# Sequence variants of a minibinder against a muconolactone isomerase domain-containing protein

The target was a muconolactone isomerase domain-containing protein from Bacteroidota.

Target sequence: MNRIAVITTKYASNYPDVDFEALKQKEIPMVMKWKEEGIIENFFVRTDANGAMLFFKDMEMEQVANKIESLPFFPYLEKVEYIDLNKIF

Starting binder sequence: GPPPFVVSIEFYSPGSYIRYSWVPGRSPAEFLAAVRRSMEESPEGAADVRRQLRELRRRALAEVRDPEERRQALAVIRETRRIVRELGA

Backbone model:
């Protein structure tokens, strides 16, 4: 029933010499493994590519933060919000 | 190359928290403005933010080998501490 939403913001144009496509190719398998393990329910990317939303299931805030900090995009996430949620339906 | 050194400040509230991050080579203006807004909203967090800044300074001195990157990181840490002193009493 418990969920933690993670809302990330980045602006790739602020880092013109960073290969975000290469980072994305490393990041997607990590997030897909989390889906397979059943620890995330949903993963959304903004249509302007300037952020994402992840919904973690039945985890503690510190566990979620540790997973986000392991992601290849992490150094370039200018804002990360973590919100504790109750799933209604 | 190695990942950039990240200056991050976290603000905690019941049921959520927000991390703001900045890396050398960027203008710090949006980062400092974001920290100022969160300090204005939660001045009671000043002691925790001061603790985070002390650890960031220690890490910048120990880990950042490029003198220009280190100088920029220490300057932003110093400016962030000034904001905390101004707003967090």
């Amino acid at each position: 029933m418990n969920r933690i939403a993670v809302i990330t913001t980045k602006y790739a144009s602020n880092y013109p010499d960073v290969d975000f496509e290469a980072l994305k190719q490393k990041e997607i398998p990590m997030v897909m493994k989390w889906k397979e393990e059943g620890i995330i329910e949903n993963f959304f990317v903004r249509t302007d590519a300037n952020g994402a939303m992840l919904f973690f299931k039945d985890m503690e805030m510190e566990q979620v933060a540790n997973k986000i900090e392991s992601l290849p995009f992490f150094p370039y996430l200018e804002k990360v919000e973590y919100i504790d949620l109750n799933k209604i339906f | 190359g190695p990942p950039p050194f990240v200056v991050s400040i976290e603000f905690y509230s019941p049921g959520s928290y927000i991390r703001y991050s900045w890396v050398p080579g960027r203008s710090p203006a949006e980062f400092l403005a974001a920290v100022r807004r969160s300090m204005e909203e939660s001045p009671e967090g000043a002691a925790d933010v001061r603790r985070q800044l002390r650890e960031l300074r220690r890490r910048a001195l120990a880990e950042v080998r490029d003198p220009e990157e280190r100088r920029q990181a220490l300057a932003v840490i110093r400016e962030t501490r000034r904001i905390v002193r101004e707003l967090g009493a």

All structures and outcomes were computed rather than measured, with each mutation's effect inferred from the predicted interface.

1. The first candidate made two loop mutations in the starting binder, p.Pro4Ile + p.Val23Tyr, and predicted binding was weaker. Tyr23 kept valine's contact with target Tyr15 and added hydrogen bonds to the backbone of Pro75 and Leu77. However, Ile4 lost proline's packing against target Pro75 and Tyr76, and binder Val6 also left Pro75, which may have outweighed the additions. The starting binder remained the parent sequence.

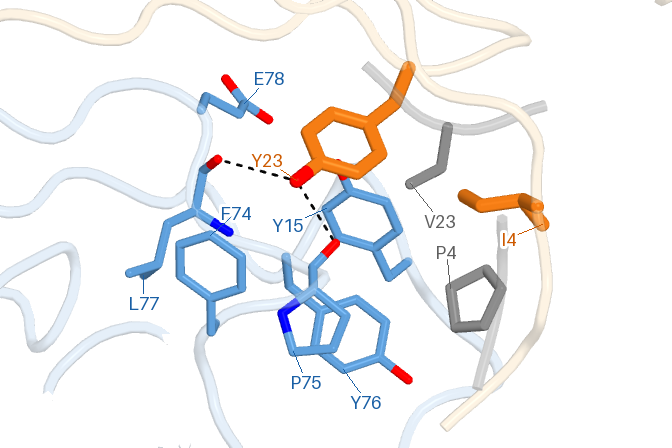
Mutations p.Pro4Ile + p.Val23Tyr, with old side chains gray, new ones orange, and target residues, including Tyr15, Pro75 and Tyr76, blue. In every panel, a dashed line is a polar contact in that particular model; the text goes by what most predictions agree on, which may be fewer bonds.

2. In the binder's second strand, p.Ser21Thr gave a predicted loss. Threonine preserved the backbone pairing with target Glu78, packed against that residue and hydrogen-bonded to the Leu77 backbone. Meanwhile, binder Pro3 replaced Pro4 and Val6 against target Pro75, suggesting that the branched side chain shifted how the binder sat.

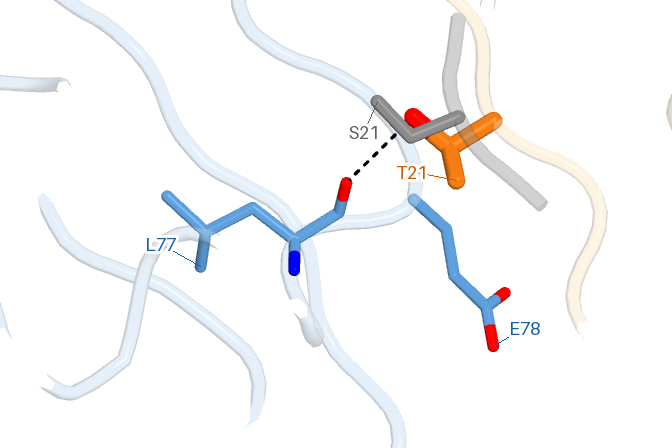
Mutation p.Ser21Thr beside target Leu77 and Glu78.

3. Computed binding went down with p.Val6Tyr + p.Ser16Asp. Loop residue 6 still touched target Pro75, but binder Pro4 lost its contacts. In the second strand, Ser16 had rested on target Ile83, whereas aspartate lay against Glu81. Charge repulsion and a disturbed loop were both plausible causes.

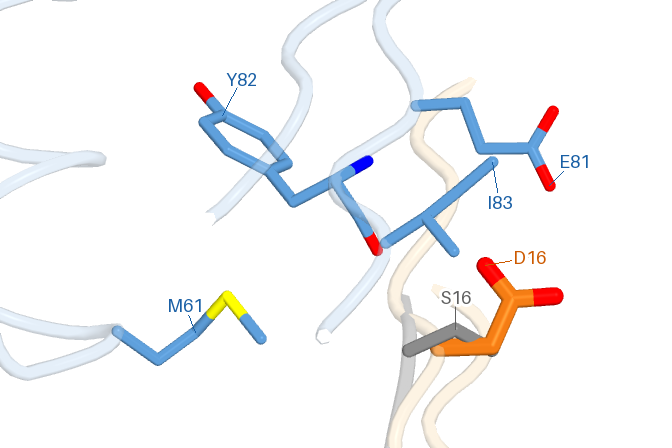
Mutation p.Ser16Asp with target Glu81 and Ile83.

4. With p.Tyr20Asn, predicted binding was far weaker. This second-strand tyrosine had lain against target Lys79, and without it the binder could not be placed reliably. A short polar amide probably could not replace an aromatic ring along the lysine's hydrocarbon stem.

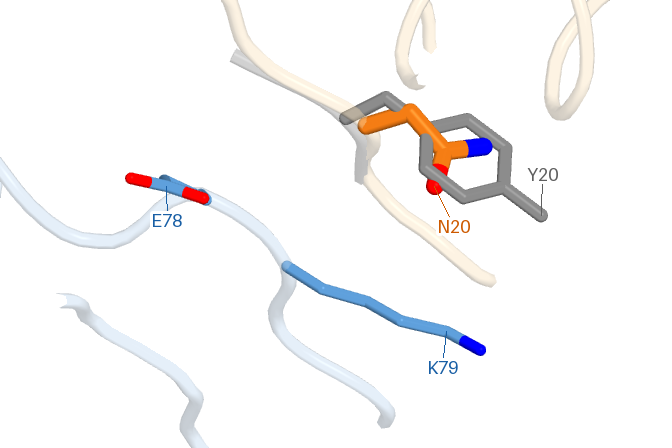
Mutation p.Tyr20Asn near target Glu78 and Lys79.

5. The pair p.Ile18Val + p.Glu30Arg produced a large predicted gain and became the parent sequence. Val18, in the second strand, retained isoleucine's contacts with target Lys79 and Glu81. In the first helix, Glu30 had sat near target Glu78; arginine turned that like-charge pair into a salt bridge and also touched target Tyr11. The charge reversal seemed the likelier cause, although neither mutation was tested alone.

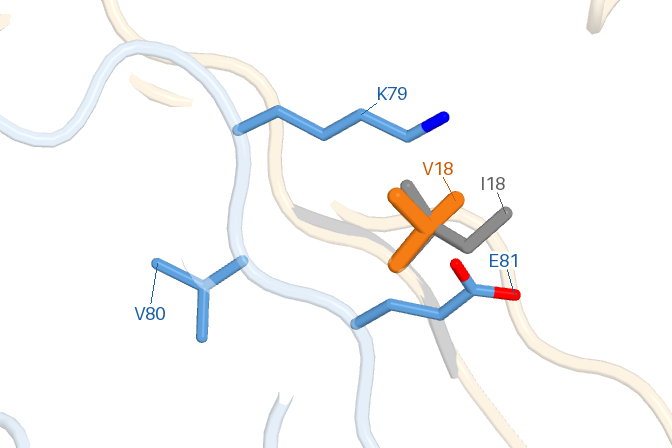
Mutation p.Ile18Val opposite target Lys79, Val80 and Glu81.

6. Computed binding went up with p.Glu10Arg, in the first strand, and the mutation was carried forward. Glu10 had been close to target Glu69. Arginine made no persistent contact in this candidate, so relief of repulsion was the simplest explanation. Binder Val23 also moved from target Tyr15 to Pro75.

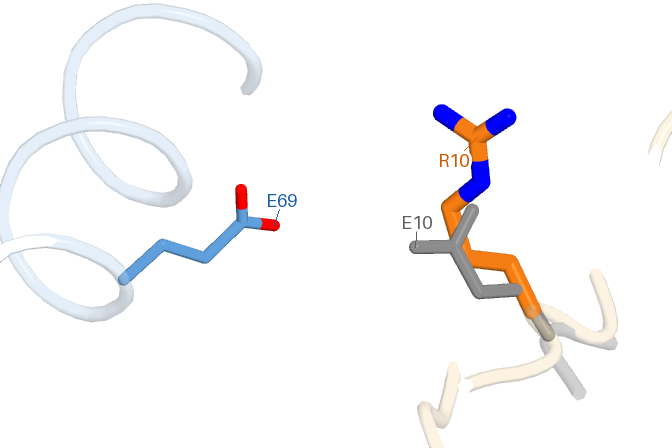
Mutation p.Glu10Arg with target Glu69.

7. Introducing p.Ser21Tyr made predicted binding much weaker. Tyrosine kept the backbone bond to target Glu78 and added packing against Phe74, Leu77, Glu78 and Val80. Elsewhere, binder Arg19 left target Phe74, Val23 left Pro75, and Arg26 traded its salt bridge with Asp17 for a hydrogen bond to Tyr15. As with threonine, extra bulk here appeared to displace other contacts.

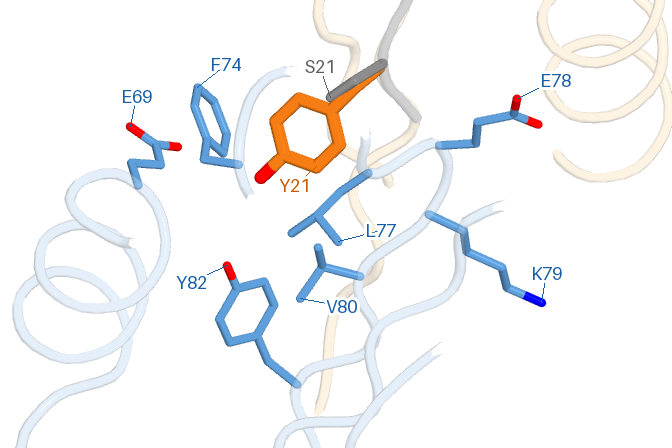
Mutation p.Ser21Tyr among target Phe74, Leu77, Glu78 and Val80.

8. After p.Ser27Asp + p.Asp48Glu, computed binding was essentially unchanged, and the parent sequence was retained. Neither position, one in a loop and the other in the second helix, engaged the target consistently before or after mutation.

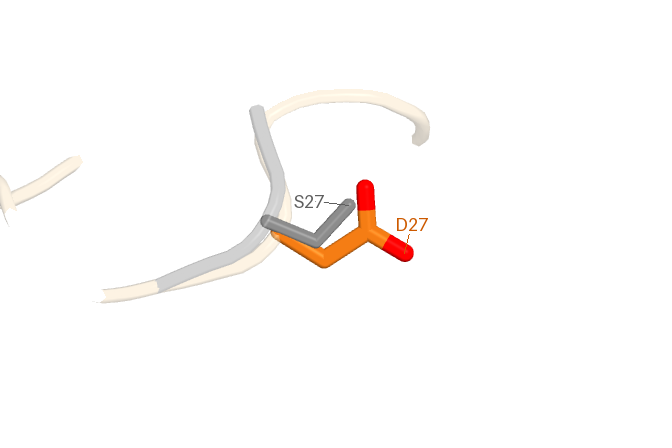
Mutation p.Ser27Asp, with no target residue near enough to draw.

9. Combining p.Val18Arg + p.Val23Asn caused a large predicted loss. Arg18 touched target Glu81 without forming a salt bridge and gave up valine's contact with Lys79. Asn23 replaced packing against target Pro75 with a hydrogen bond to its backbone. Both mutations sacrificed a compact nonpolar contact, and either could have been responsible.

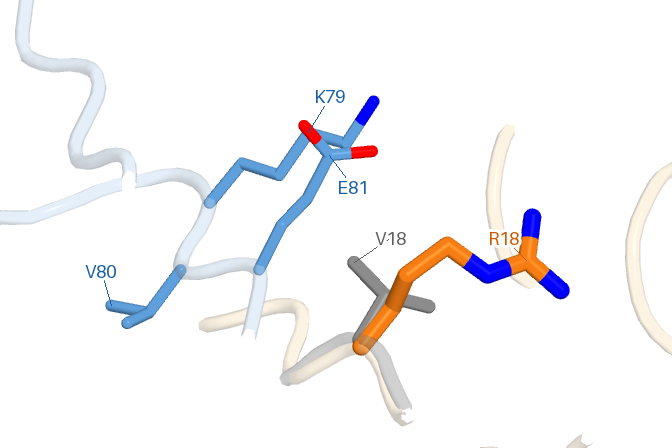
Mutation p.Val18Arg opposite target Lys79, Val80 and Glu81.

10. Predicted binding was weaker for p.Tyr20Phe + p.Val23Leu. Phe20 still lay against target Lys79, while the longer Leu23 met Tyr15 and Tyr76 instead of Pro75. The cost could have come from this repositioning in the loop or from removing the tyrosine hydroxyl.

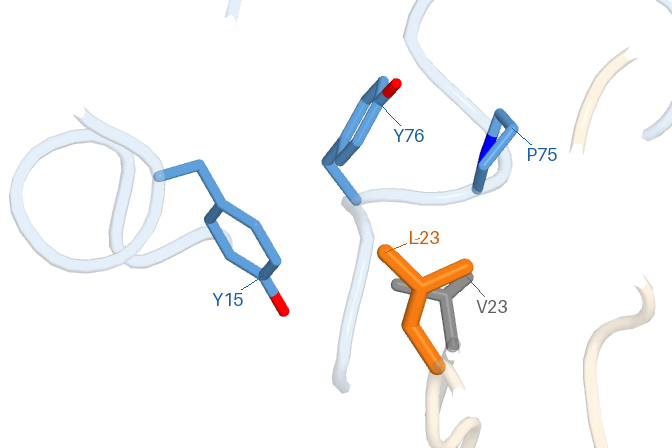
Mutation p.Val23Leu with target Tyr15, Pro75 and Tyr76.

11. The candidate carrying p.Gly15Ile + p.Tyr20Phe showed a predicted loss. Loop residue 15 kept its backbone bond to target Asp84 and residue 20 stayed against Lys79, so the contacts did not explain the result. Glycine may allow a backbone conformation that isoleucine resists, though the missing hydroxyl was again a possible cause.

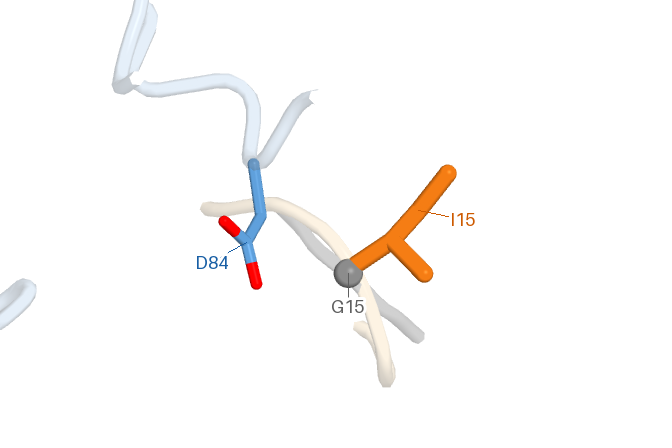
Mutation p.Gly15Ile beside target Asp84.

12. Mutating both strands with p.Ser8Tyr + p.Arg19Tyr sent computed binding sharply down. Ser8 had only grazed target Phe74; Tyr8 packed against it and hydrogen-bonded to Glu69. Those had been the partners of binder Arg19, whose replacement touched target Tyr82 while keeping the backbone bond to Val80. Two new rings may have crowded this part of the interface.

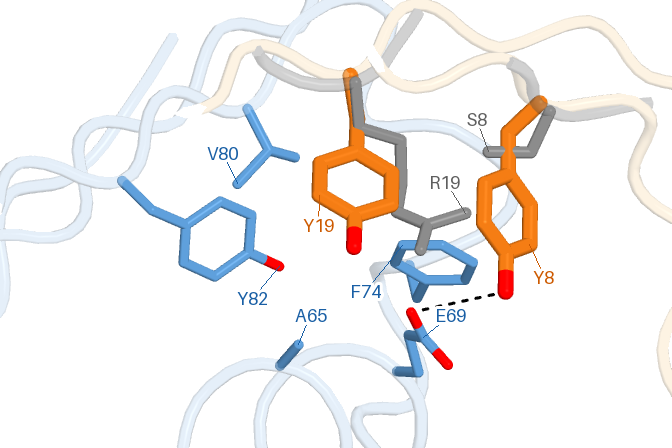
Mutations p.Ser8Tyr + p.Arg19Tyr with target Glu69, Phe74, Val80 and Tyr82.

13. On its own, p.Arg19Phe led to a large predicted loss. Phenylalanine maintained the backbone pairing and contacted target Phe74, Val80 and Tyr82, but could not form arginine's salt bridge with Glu69. Either the lost charge or a poor fit of the rigid ring could have accounted for this, despite the hydrophobic surroundings.

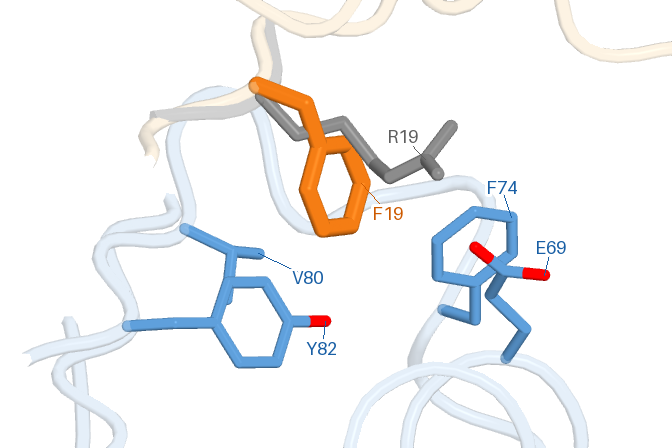
Mutation p.Arg19Phe among target Glu69, Phe74, Val80 and Tyr82.

14. With p.Tyr17Arg + p.Arg19Lys, both in the second strand, predicted binding stayed about level, and neither was kept. Arg17 exchanged tyrosine's packing against target Met61 for a salt bridge with Glu62. Lys19 lost the bridge to target Glu69, but touched Phe74 and Val80 and hydrogen-bonded to the Leu77 backbone. The gains and losses may have cancelled.

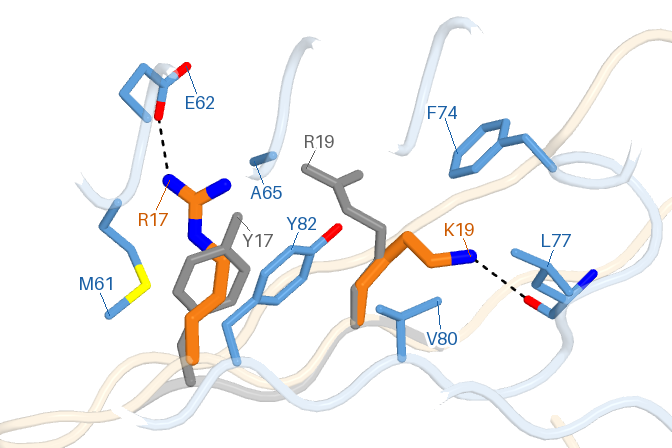
Mutations p.Tyr17Arg + p.Arg19Lys with target Met61, Glu62, Phe74 and Leu77.

15. Computed binding fell steeply with p.Gly15Ala + p.Val23Ser. Ala15 preserved the backbone bond to target Asp84, while Ser23, like asparagine earlier, hydrogen-bonded to the Pro75 backbone in place of packing against that residue. This fitted a preference for valine at 23, for glycine at 15, or both.

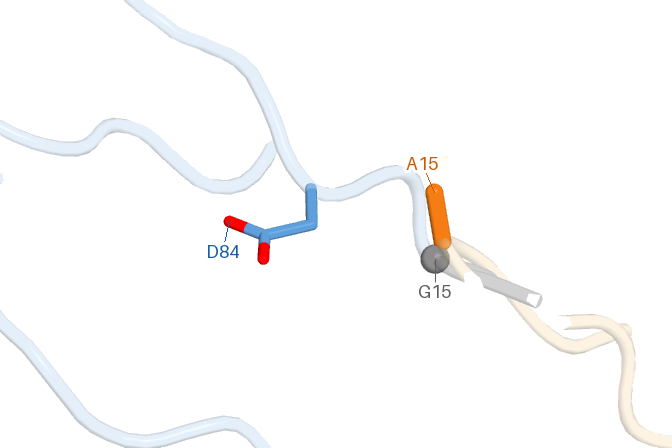
Mutation p.Gly15Ala beside target Asp84.

16. In the first helix, p.Arg30Phe weakened predicted binding. Phenylalanine rested against target Glu78, but the salt bridge and the contact with Tyr11 were gone. This single mutation suggested that arginine contributed something beyond removal of the original glutamate, most likely its positive charge.

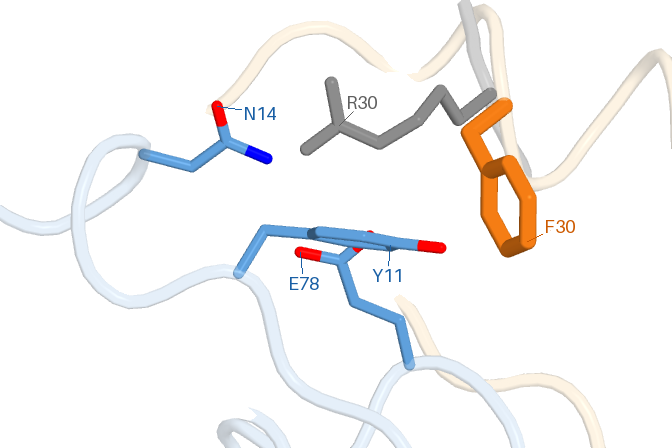
Mutation p.Arg30Phe near target Tyr11, Asn14 and Glu78.

17. For p.Tyr17Met + p.Arg19Thr, predicted binding was stronger, and this candidate became the parent sequence. Met17 retained tyrosine's contacts with target Met61 and Tyr82, whereas Thr19 kept only the backbone bond to Val80. Binder Ser8 now packed against target Phe74 and Arg10 hydrogen-bonded to Asn66, although binder residues 16, 18 and 30 lost some packing. A small, strand-favoring threonine may have let the first strand settle closer. The Arg19 salt bridge was dispensable here, pointing to ring bulk as the likelier problem with aromatic replacements.

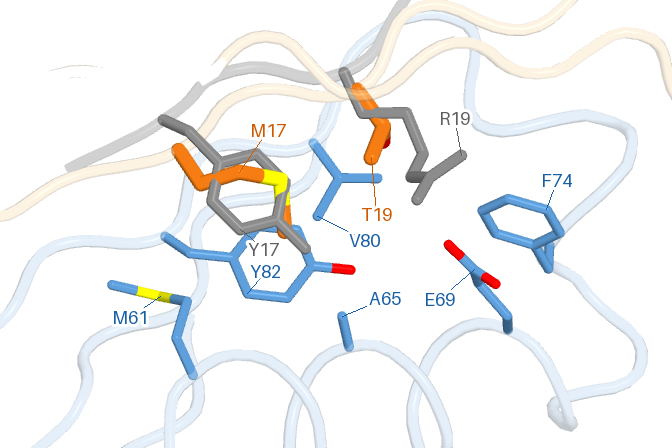
Mutations p.Tyr17Met + p.Arg19Thr with target Met61, Glu69, Phe74, Val80 and Tyr82.

18. Adding p.Ser16Trp + p.Met17Arg made little difference to computed binding, so the parent sequence stood. Where serine had only brushed the target, Trp16 hydrogen-bonded to Glu81, and Arg17 formed salt bridges with target Glu62 and Glu69. However, binder Arg10 lost its bonds to Asn66 and Glu69, and Ser8 left Phe74. The two arginines may have competed for the same acidic patch.

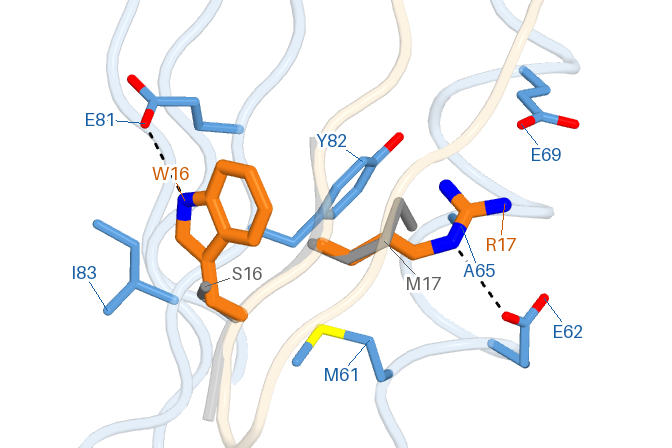
Mutations p.Ser16Trp + p.Met17Arg with target Glu62, Glu69 and Glu81.

19. Near the binder's N terminus, p.Pro3Ala left predicted binding about the same and was not adopted. Neither proline nor alanine made a lasting target contact from this loop position.

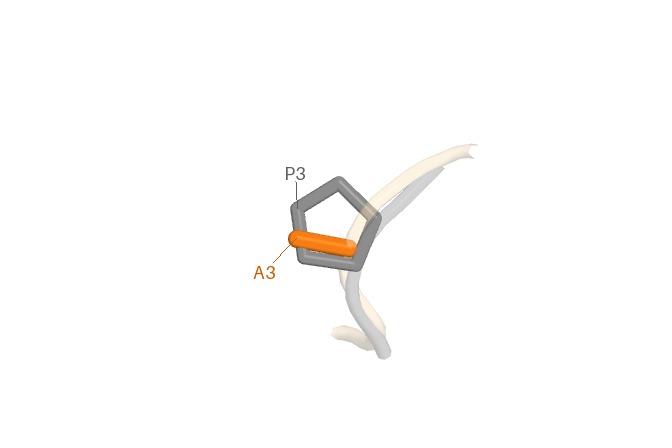
Mutation p.Pro3Ala, with no target residue near enough to draw.

Candidate 17 was the best overall, carrying p.Glu10Arg + p.Tyr17Met + p.Ile18Val + p.Arg19Thr + p.Glu30Arg. Its interface was modelled with confidence, and its predicted binding was far stronger than that of the starting binder.

Final binder sequence: GPPPFVVSIRFYSPGSMVTYSWVPGRSPARFLAAVRRSMEESPEGAADVRRQLRELRRRALAEVRDPEERRQALAVIRETRRIVRELGA

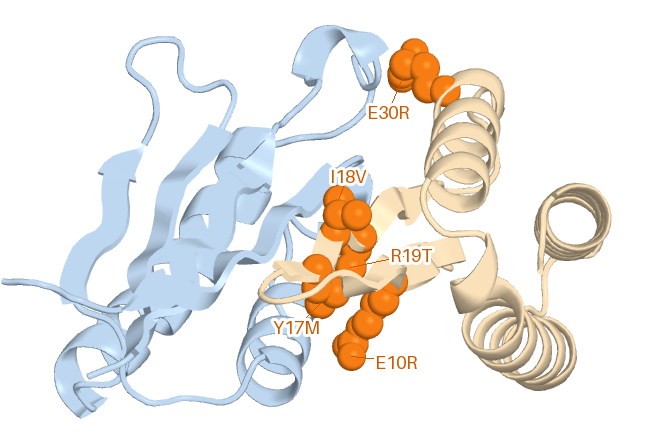
The whole final complex, with the target pale blue, the binder pale orange, and side chains that differ from the start as orange spheres.

The predictions favored a binder that paired with the target's strand, through backbone bonds from binder residues 15, 17, 19 and 21 to target Asp84, Tyr82, Val80 and Glu78, respectively. Along this stretch, the preferred combination was methionine at 17 against target Met61 and Tyr82, valine at 18 and tyrosine at 20 against Lys79, and small side chains at 19 and 21. Beside it, binder Pro4, Val6 and Val23 supplied compact nonpolar packing around target Pro75, and Ser8 met Phe74. The target's acidic residues were best matched by arginines, with binder Arg10 at Glu69, Arg26 at Asp17 and Arg30 at Glu78.

The predictions argued against acidic side chains facing target glutamates, aromatic rings at 19, enlarging Ser21, and removing the ring at 20. They also favored keeping Gly15 and Val23, although those were only changed alongside other residues. Added contacts often brought no predicted gain when existing ones were lost elsewhere.